# Designing an Antibody Fv Against a Streptomyces Hypothetical Protein

The target was a hypothetical protein from Streptomyces, possibly one domain of it.

Target sequence: MSLNGPAIRATVFLSEGDTWQGRPLHDEIIRRARQRGLAGATLSRGTEGFGRPSALHTDRLLSFSDDLPLVITIIDVEDRLRSFLAGAEHLLADCLVVLDEVHAFRIAGDGDG

Starting antibody, VH and VL, each numbered sequentially from its first residue: VH: QVQLVQSGAEVKKPGASVKVSCKASGYNFTSYAMHWVRQAPGQGLEYMGWISRKSRGTNYAQKFQGRVTMTRDTSISTVYMEVRRLRSDDTAVYYCATLNDEFDVWGQGTLVTVSS VL: DIVMTQSPSSLSASVGDRVTITCRASQNVDVELHWYQHEPGKAPKLLIYASDNLKGGVTSRFSGSGSGTDFTLTISTLQPEDFATYYCLQDYESPFTFGGGTKVDIK

Here is the predicted structure of the unmutated complex.
Amino acid sequence: MSLNGPAIRATVFLSEGDTWQGRPLHDEIIRRARQRGLAGATLSRGTEGFGRPSALHTDRLLSFSDDLPLVITIIDVEDRLRSFLAGAEHLLADCLVVLDEVHAFRIAGDGDG
Amino acid sequence: QVQLVQSGAEVKKPGASVKVSCKASGYNFTSYAMHWVRQAPGQGLEYMGWISRKSRGTNYAQKFQGRVTMTRDTSISTVYMEVRRLRSDDTAVYYCATLNDEFDVWGQGTLVTVSS
Amino acid sequence: DIVMTQSPSSLSASVGDRVTITCRASQNVDVELHWYQHEPGKAPKLLIYASDNLKGGVTSRFSGSGSGTDFTLTISTLQPEDFATYYCLQDYESPFTFGGGTKVDIK
Repeated sequence: MSLNGPAIRATVFLSEGDTWQGRPLHDEIIRRARQRGLAGATLSRGTEGFGRPSALHTDRLLSFSDDLPLVITIIDVEDRLRSFLAGAEHLLADCLVVLDEVHAFRIAGDGDG
Repeated sequence: QVQLVQSGAEVKKPGASVKVSCKASGYNFTSYAMHWVRQAPGQGLEYMGWISRKSRGTNYAQKFQGRVTMTRDTSISTVYMEVRRLRSDDTAVYYCATLNDEFDVWGQGTLVTVSS
Repeated sequence: DIVMTQSPSSLSASVGDRVTITCRASQNVDVELHWYQHEPGKAPKLLIYASDNLKGGVTSRFSGSGSGTDFTLTISTLQPEDFATYYCLQDYESPFTFGGGTKVDIK
């Protein structure tokens, strides 16, 4: 069913060059989210960033990554999202994953209900 | 000459622990996760779990949760798999493997025998 | 855990026979189903990955098909070196799981 009410947002941090079985990891994560029927998953491409190990972030030139940073945002009800994350641990093991509680709803047709 | 070389056969008593090593050579150790699979005599292959390629993330099949620990020492390109509180039905050949479509590499296997 | 059910558990066949082995998943695994050959005394060997892709260096007598929950491995013309046990493996969801195996014996 469509999301309406309490949900969880997972924010997955990875790099463009990360792979699973020789394929881009970001494509695999999104494909799996779609196959599981999750309510939504969005890939965002960053222009600059850093992660482990820590580095001073003062200019765009101080990036540690050889590849551009990527962020995948996944949203669904808690049970479905946590089940997805558990089943996909092999894809996510080397990613930072941040969870937020959110309230989600869809604006119906031409009008608010 | 890509290979995974495992430690030698072990004979253990029930209740003891065993730690099997798996040393990688000929490829970039942090490019692939390491998986462990075992086969008891007369039985099929049984998946045990994995350790991530860079972090210390692990996942164990339910049967082994709480008894198995996998660790990694990147400085010597080696993964360790430890089974605690051994029982006679833990007698098996234990394999490390990459389980990767493009890069299928298995260790030679380590026989662990648990007998009183 | 996803249960992988192989059929048959064993079979007897002659050199030259066509052999078909099936694997059924308890839930959708898309195409993330792989076939391994295991000869006694050796490590397992990947034959087919992602349902229907022949691993490099593996003879074209092997082929695979299927998606979702139903998968097959076919050996078109059985050779003496093909008498072994065959396993399917799903890596769609952690923990990964093997099928129970299909032992192919000489008739």

Every structure and every binding outcome below was computed, not measured in the laboratory.

## VL E93L

The E93L mutant came out far behind the starting design in the prediction, so VL Glu93 stayed. In CDR-L3, Glu93 had formed a salt bridge with the target's Arg36 and packed against its Gly87. With leucine, the model no longer settled on a reliable binding arrangement. Leucine has no charge to offer an arginine, which probably explains much of the loss.

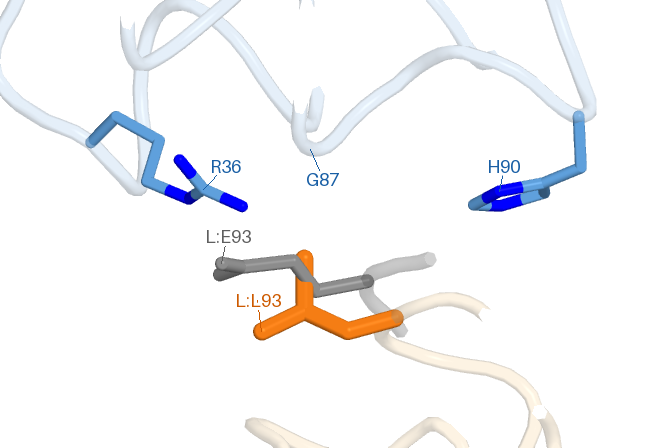
Close-up of VL E93L, with the old side chain in gray, the new one in orange and the target's Arg36, Gly87 and His90 in blue. These views use one predicted model apiece and draw its polar contacts as dashes; the discussion ignores those that don't recur across predictions.

## VL E32R

The E32R mutation left predicted binding about where it was, and the working design kept VL Glu32. That CDR-L1 glutamate had paired with the target's Arg23 but also lay near its like-charged Glu28. The new arginine packed against the target's Trp20 and Gln21, close to the like charge of target Arg32. Elsewhere, VH Lys54, VH Ser55 and VL Phe96 each lost a contact. Favorable and unfavorable changes seem to have roughly cancelled.

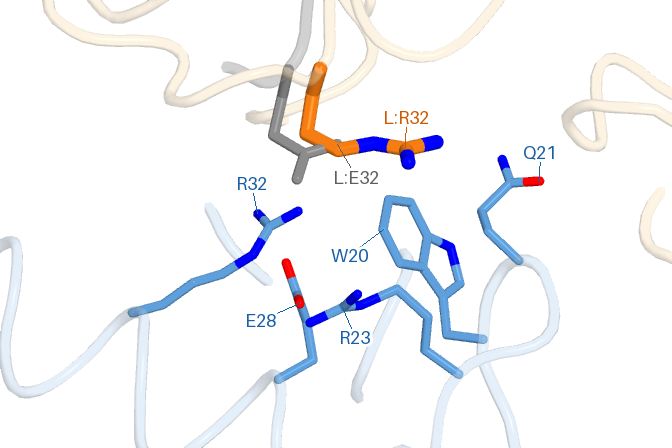
Close-up of VL E32R with the target's Trp20, Gln21, Arg23, Glu28 and Arg32.

## VH S55K

S55K greatly impaired predicted binding, and VH Ser55 was retained. This CDR-H2 serine had hydrogen-bonded through its side chain to the target's Asp94 and to the backbone of Ala93, while its own backbone bonded to Asp94. No dependable pose emerged for the lysine mutant. Lysine's charge is opposite to that of Asp94, so charge alone does not account for the failure; its much greater bulk is a likelier cause.

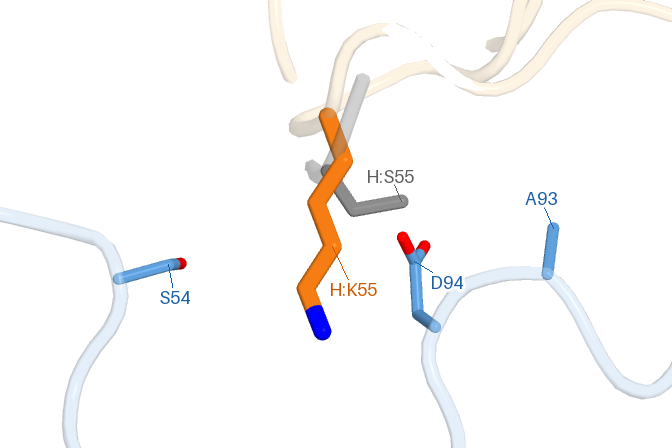
Close-up of VH S55K with the target's Ser54, Ala93 and Asp94.

## VL E93H

Histidine at VL position 93 underperformed badly in silico, and the working design again kept Glu93. The residue at stake was the partner of target Arg36 and a packing neighbor of target Gly87. As with leucine, the modelled complex lost its definition. Histidine is polar but lacks glutamate's negative charge, so both results are consistent with a need for an acid facing Arg36.

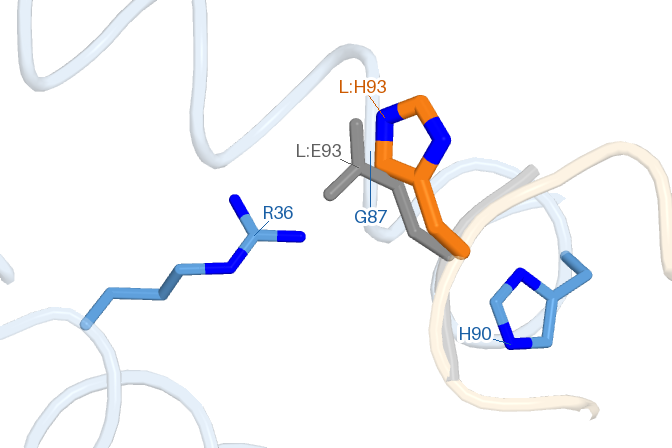
Close-up of VL E93H with the target's Arg36, Gly87 and His90.

## VH D101F

The D101F mutant was predicted to bind about as well as the working design, which was left unchanged. In CDR-H3, VH Asp101 had used its backbone to hydrogen-bond to the target's Gln21 and had packed against the same residue. Phenylalanine did both. The one recorded loss was elsewhere, in the hydrogen bond from VL Asp91 to Gln21. The preserved backbone bond may be why so different a side chain was tolerated.

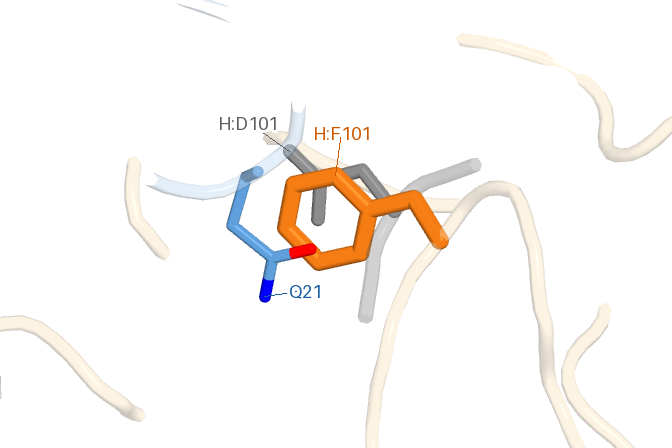
Close-up of VH D101F with the target's Gln21.

## VH N100D

With N100D, the modelled interaction became far weaker, and VH Asn100 was kept. This CDR-H3 asparagine had hydrogen-bonded to the target's Gln21; the aspartate mutant gave no trustworthy pose. The two side chains are nearly the same size, so the added negative charge is the more likely problem, although the missing pose leaves the mechanism open.

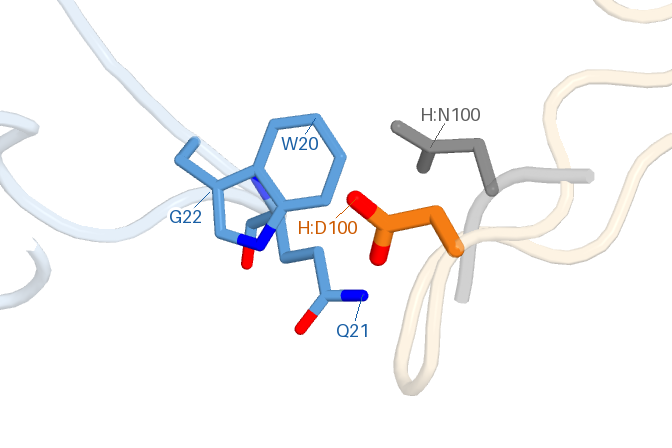
Close-up of VH N100D with the target's Trp20, Gln21 and Gly22.

## VH N100D/D101N/VL E32D

This triple mutant came out level with the working design, which therefore carried none of the three mutations forward. VH Asp100 packed against the target's Gln21 but no longer hydrogen-bonded to it. VH Asn101 kept the backbone bond and packing to Gln21. VL Asp32 exchanged the salt bridge with target Arg23 for others with Arg31 and Arg32, still near the like-charged Glu28.

Farther away, VH Ser55 lost all its recorded hydrogen bonds, while VH Arg56 gained contacts with target Asp94 and VL Asp91 gained a backbone bond to Arg32. Asp100 was thus tolerated in this company, though not alone. D101N removed a neighboring negative charge, which might have helped, but the set does not show which partner mattered.

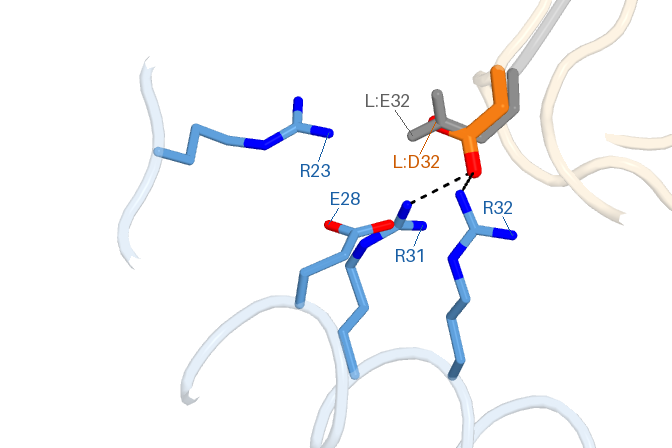
Close-up of VL E32D with the target's Arg23, Glu28, Arg31 and Arg32.

## VH L99I

L99I was predicted to impair binding severely, so VH Leu99 remained. Its recorded contact was a hydrogen bond from its backbone to the target's Gln21, and the isoleucine mutant had no well-defined pose. Both side chains are nonpolar and equal in size. The contacts do not explain so large an effect from so conservative a mutation.

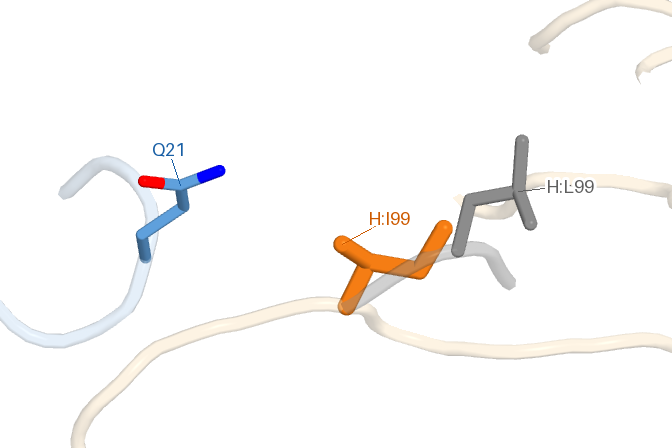
Close-up of VH L99I with the target's Gln21.

## VH R53K/G57R/VL E32S

Predicted binding was plainly stronger for this triple mutant, and all three mutations entered the working design. Two salt bridges disappeared: VH Arg53 had paired with the target's Asp18 and Asp94, whereas Lys53 made only slight contact with Asp94, and VL Ser32 kept just a light touch on Arg32 in place of Glu32's bridge to Arg23.

The new contact came in CDR-H2. VH Gly57 had no steady partner, but Arg57 formed a salt bridge with target Glu89 and packed against Ala93. Opposite charges make Arg57 a plausible source of the gain, but the three mutations were not separated.

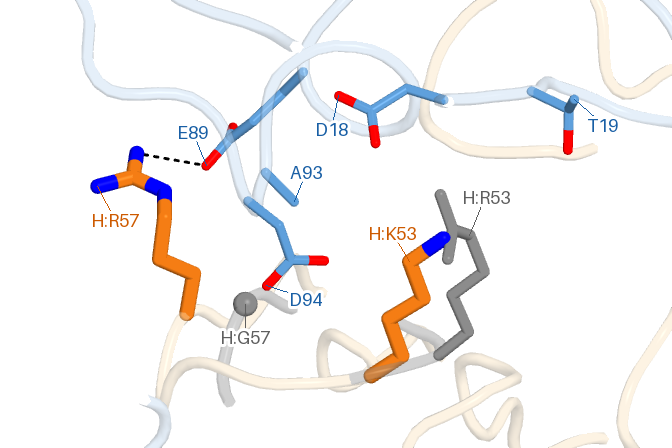
Close-up of VH R53K and G57R with the target's Asp18, Thr19, Glu89, Ala93 and Asp94.

## VH S52R

S52R fell far behind the new working design in the prediction, and VH Ser52 was kept. This CDR-H2 serine had only grazed the target's Ala93 and Asp94. The arginine mutant yielded no reliable pose. Since arginine's charge is opposite to that of Asp94, the likelier difficulty is fitting a much larger side chain into a place where serine sat lightly.

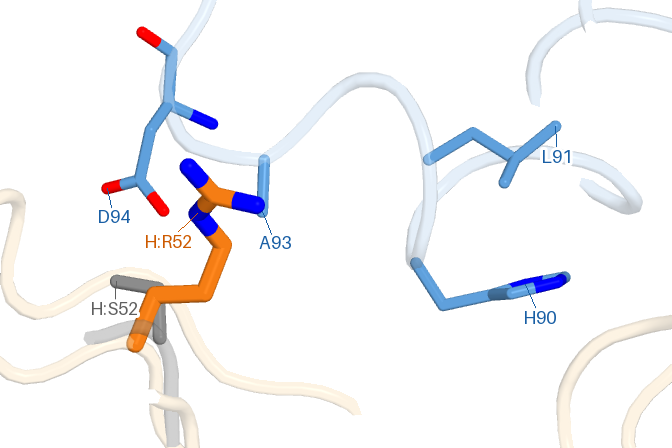
Close-up of VH S52R, with the variant laid onto the earlier design's pose and the target's His90, Leu91, Ala93 and Asp94 shown.

## VH D101L/E102S/VL D91L

This triple mutant was predicted to bind far more weakly, and none of its mutations was kept. Before the change, VH Asp101 bonded through its backbone to the target's Gln21 and packed on it, VH Glu102 lightly touched Gln21 and Gly22, and VL Asp91 hydrogen-bonded to Gln21 and, through its backbone, to His90. Afterwards the model found no convincing arrangement. Replacing three acids removed considerable polarity and charge, but the blame cannot be assigned to any one mutation.

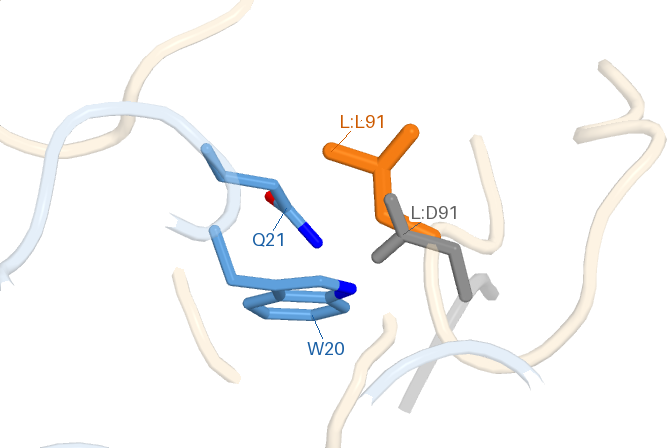
Close-up of VL D91L with the target's Trp20 and Gln21.

## VH D101H

D101H outperformed the working design in silico by a clear margin and was carried forward. VH His101 kept the backbone hydrogen bond to the target's Gln21 and the packing against it. Its side chain also hydrogen-bonded to Gln21's backbone, a contact Asp101 had lacked. That extra polar contact probably contributed to the improvement.

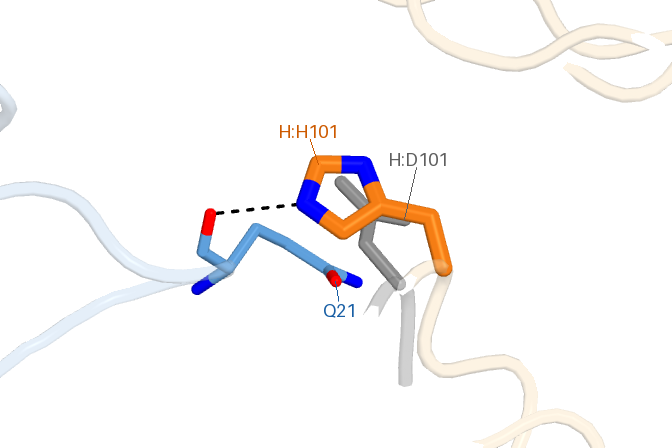
Close-up of VH D101H with the target's Gln21.

## VL S94A

Predicted binding was weaker with S94A, so the working design kept VL Ser94. The backbone-to-backbone hydrogen bond between this CDR-L3 position and the target's Gly87 survived, but the side chain's hydrogen bond to His90 was lost. VH Arg57 gained a bond to the backbone of target Ala93, evidently without making up the difference. Alanine has no polar group with which to replace serine's hydroxyl.

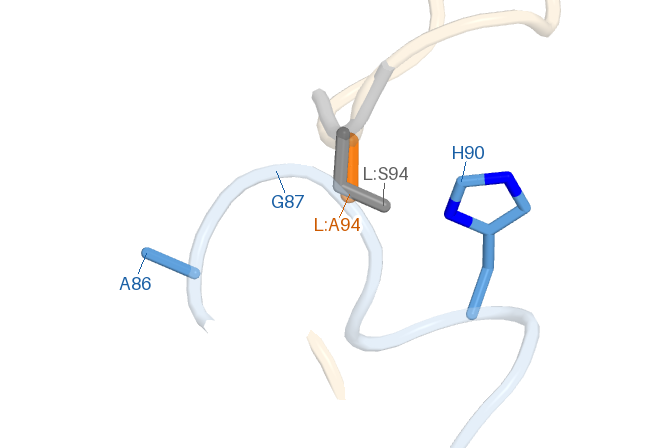
Close-up of VL S94A with the target's Ala86, Gly87 and His90.

## VL Y92L

Y92L was predicted to impair binding, and VL Tyr92 stayed in place. Leucine preserved the backbone hydrogen bonds to the target's Arg32 and His90 and the packing on Arg32. It lost tyrosine's packing on and hydrogen bond to Gln35. VL Asp30, Asp91 and Phe96 also each lost a contact. Leucine lacks both the aromatic ring and the hydroxyl, so either could matter.

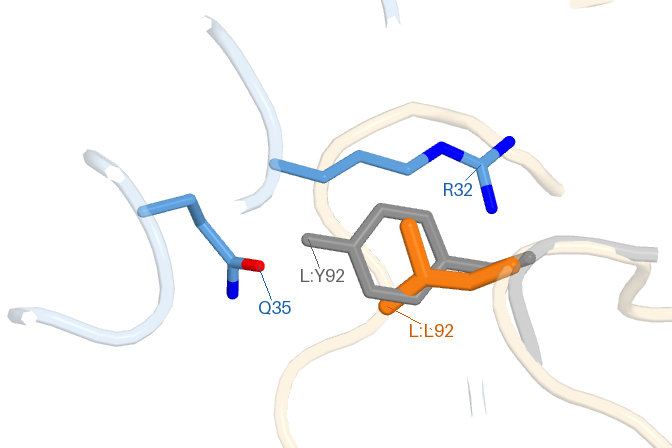
Close-up of VL Y92L with the target's Arg32 and Gln35.

## VH R57G/H101D/F103L

The modelled interaction was much weaker in this triple mutant, and the working design kept all three original residues. Gly57 gave up the salt bridge with target Glu89 and the packing on Ala93. Asp101 retained its backbone bond and packing to Gln21 and reached the backbone of Gly22, but lost the side-chain bond to Gln21's backbone. Neither Phe103 nor Leu103 had a steady target contact. Losing Arg57's charge pairing fits the decline, though the mutations were tested only together.

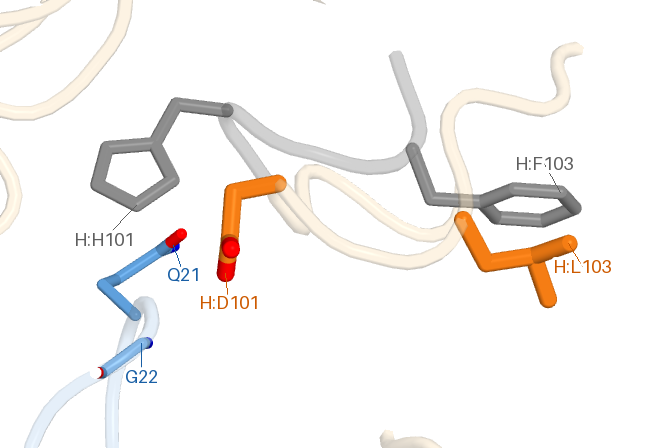
Close-up of VH H101D and F103L with the target's Gln21 and Gly22.

## VL F96V

F96V came out far behind in the prediction, and VL Phe96 was retained. In CDR-L3, phenylalanine had packed against the target's Trp20 and His90; valine held no steady contact with the target. VL Ser94 gained packing on His90, while VH Lys54 and VL Tyr92 lost contacts. Valine is smaller and not aromatic, which probably left the space beside Trp20 and His90 poorly filled.

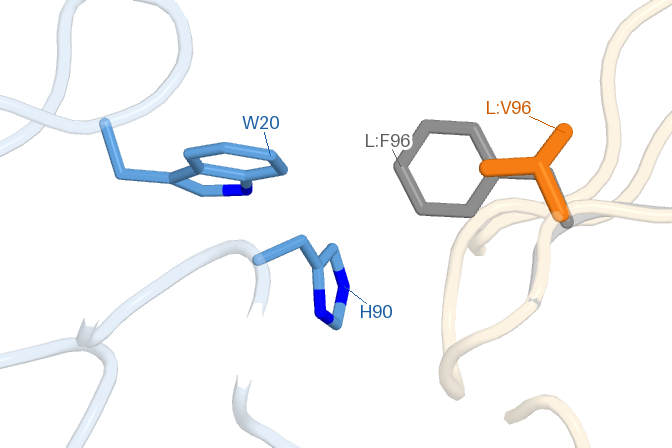
Close-up of VL F96V with the target's Trp20 and His90.

## VL S94D

The S94D mutant was predicted to bind clearly better than the working design, and the mutation was adopted. VL Asp94 kept the backbone-to-backbone hydrogen bond with the target's Gly87 and the side-chain bond to His90. It added side-chain bonds to the backbones of Glu89 and His90 and packed on Gly87 and His90. Aspartate's larger, charged side chain probably allowed this wider set of polar contacts.

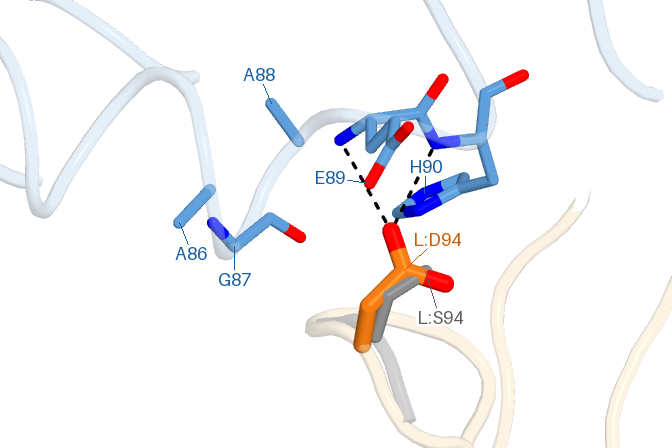
Close-up of VL S94D with the target's Ala86, Gly87, Ala88, Glu89 and His90.

## The Overall Best Design

The S94D mutant was the best design overall, with predicted binding far stronger than the start. It combined VH R53K/G57R/D101H with VL E32S/S94D.

Final antibody, VH and VL: VH: QVQLVQSGAEVKKPGASVKVSCKASGYNFTSYAMHWVRQAPGQGLEYMGWISKKSRRTNYAQKFQGRVTMTRDTSISTVYMEVRRLRSDDTAVYYCATLNHEFDVWGQGTLVTVSS VL: DIVMTQSPSSLSASVGDRVTITCRASQNVDVSLHWYQHEPGKAPKLLIYASDNLKGGVTSRFSGSGSGTDFTLTISTLQPEDFATYYCLQDYEDPFTFGGGTKVDIK

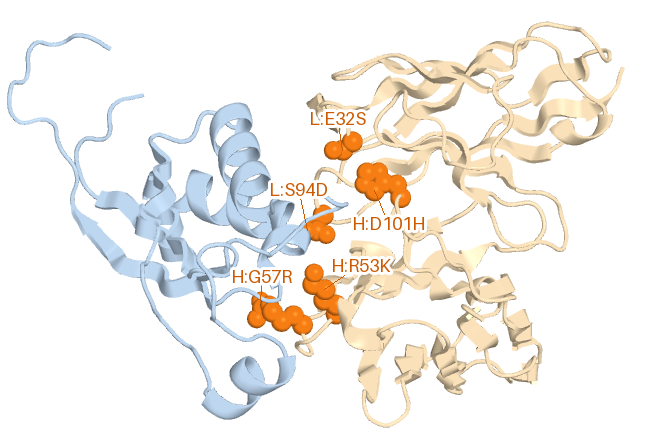
The whole final complex, with the target in pale blue, the binder in pale orange and the side chains that differ from the start as orange spheres.

## What This Target Wants From a Binder

The predictions favored a light chain that presents an acid at position 93 to target Arg36; neither leucine nor histidine could replace it. At VL 94, polarity mattered: aspartate outperformed serine, which outperformed alanine, around target Gly87, Glu89 and His90. Aromatic side chains were favored at VL 96, beside Trp20 and His90, and at VL 92, near Arg32 and Gln35, over the smaller valine and leucine tried there.

On the heavy chain, the serines at 52 and 55 were best kept small near target Ala93 and Asp94, since a long, basic side chain failed at each. Arginine at VH 57 probably helps by pairing with Glu89, but it was only ever tested alongside other mutations.

Around target Gln21, histidine was the best residue tried at VH 101. Aspartate and phenylalanine were roughly equal there, while leucine failed only as part of a triple mutant. Asparagine at VH 100 was safer than aspartate, which was tolerated only with other mutations. Leucine at VH 99 should be left alone, even though its contacts do not show why.

VL 32 was more forgiving: arginine alone made little difference, and aspartate and serine were accepted within combinations. VH Trp50, VH Asn59 and VL Asp30 also contact the target in the final model, but they were never mutated, so their importance remains an assumption.

The predictions therefore favored matching the target's charged residues with opposite charges, filling the Trp20 and His90 surface with an aromatic ring, and avoiding bulk where CDR-H2 lies close to the target.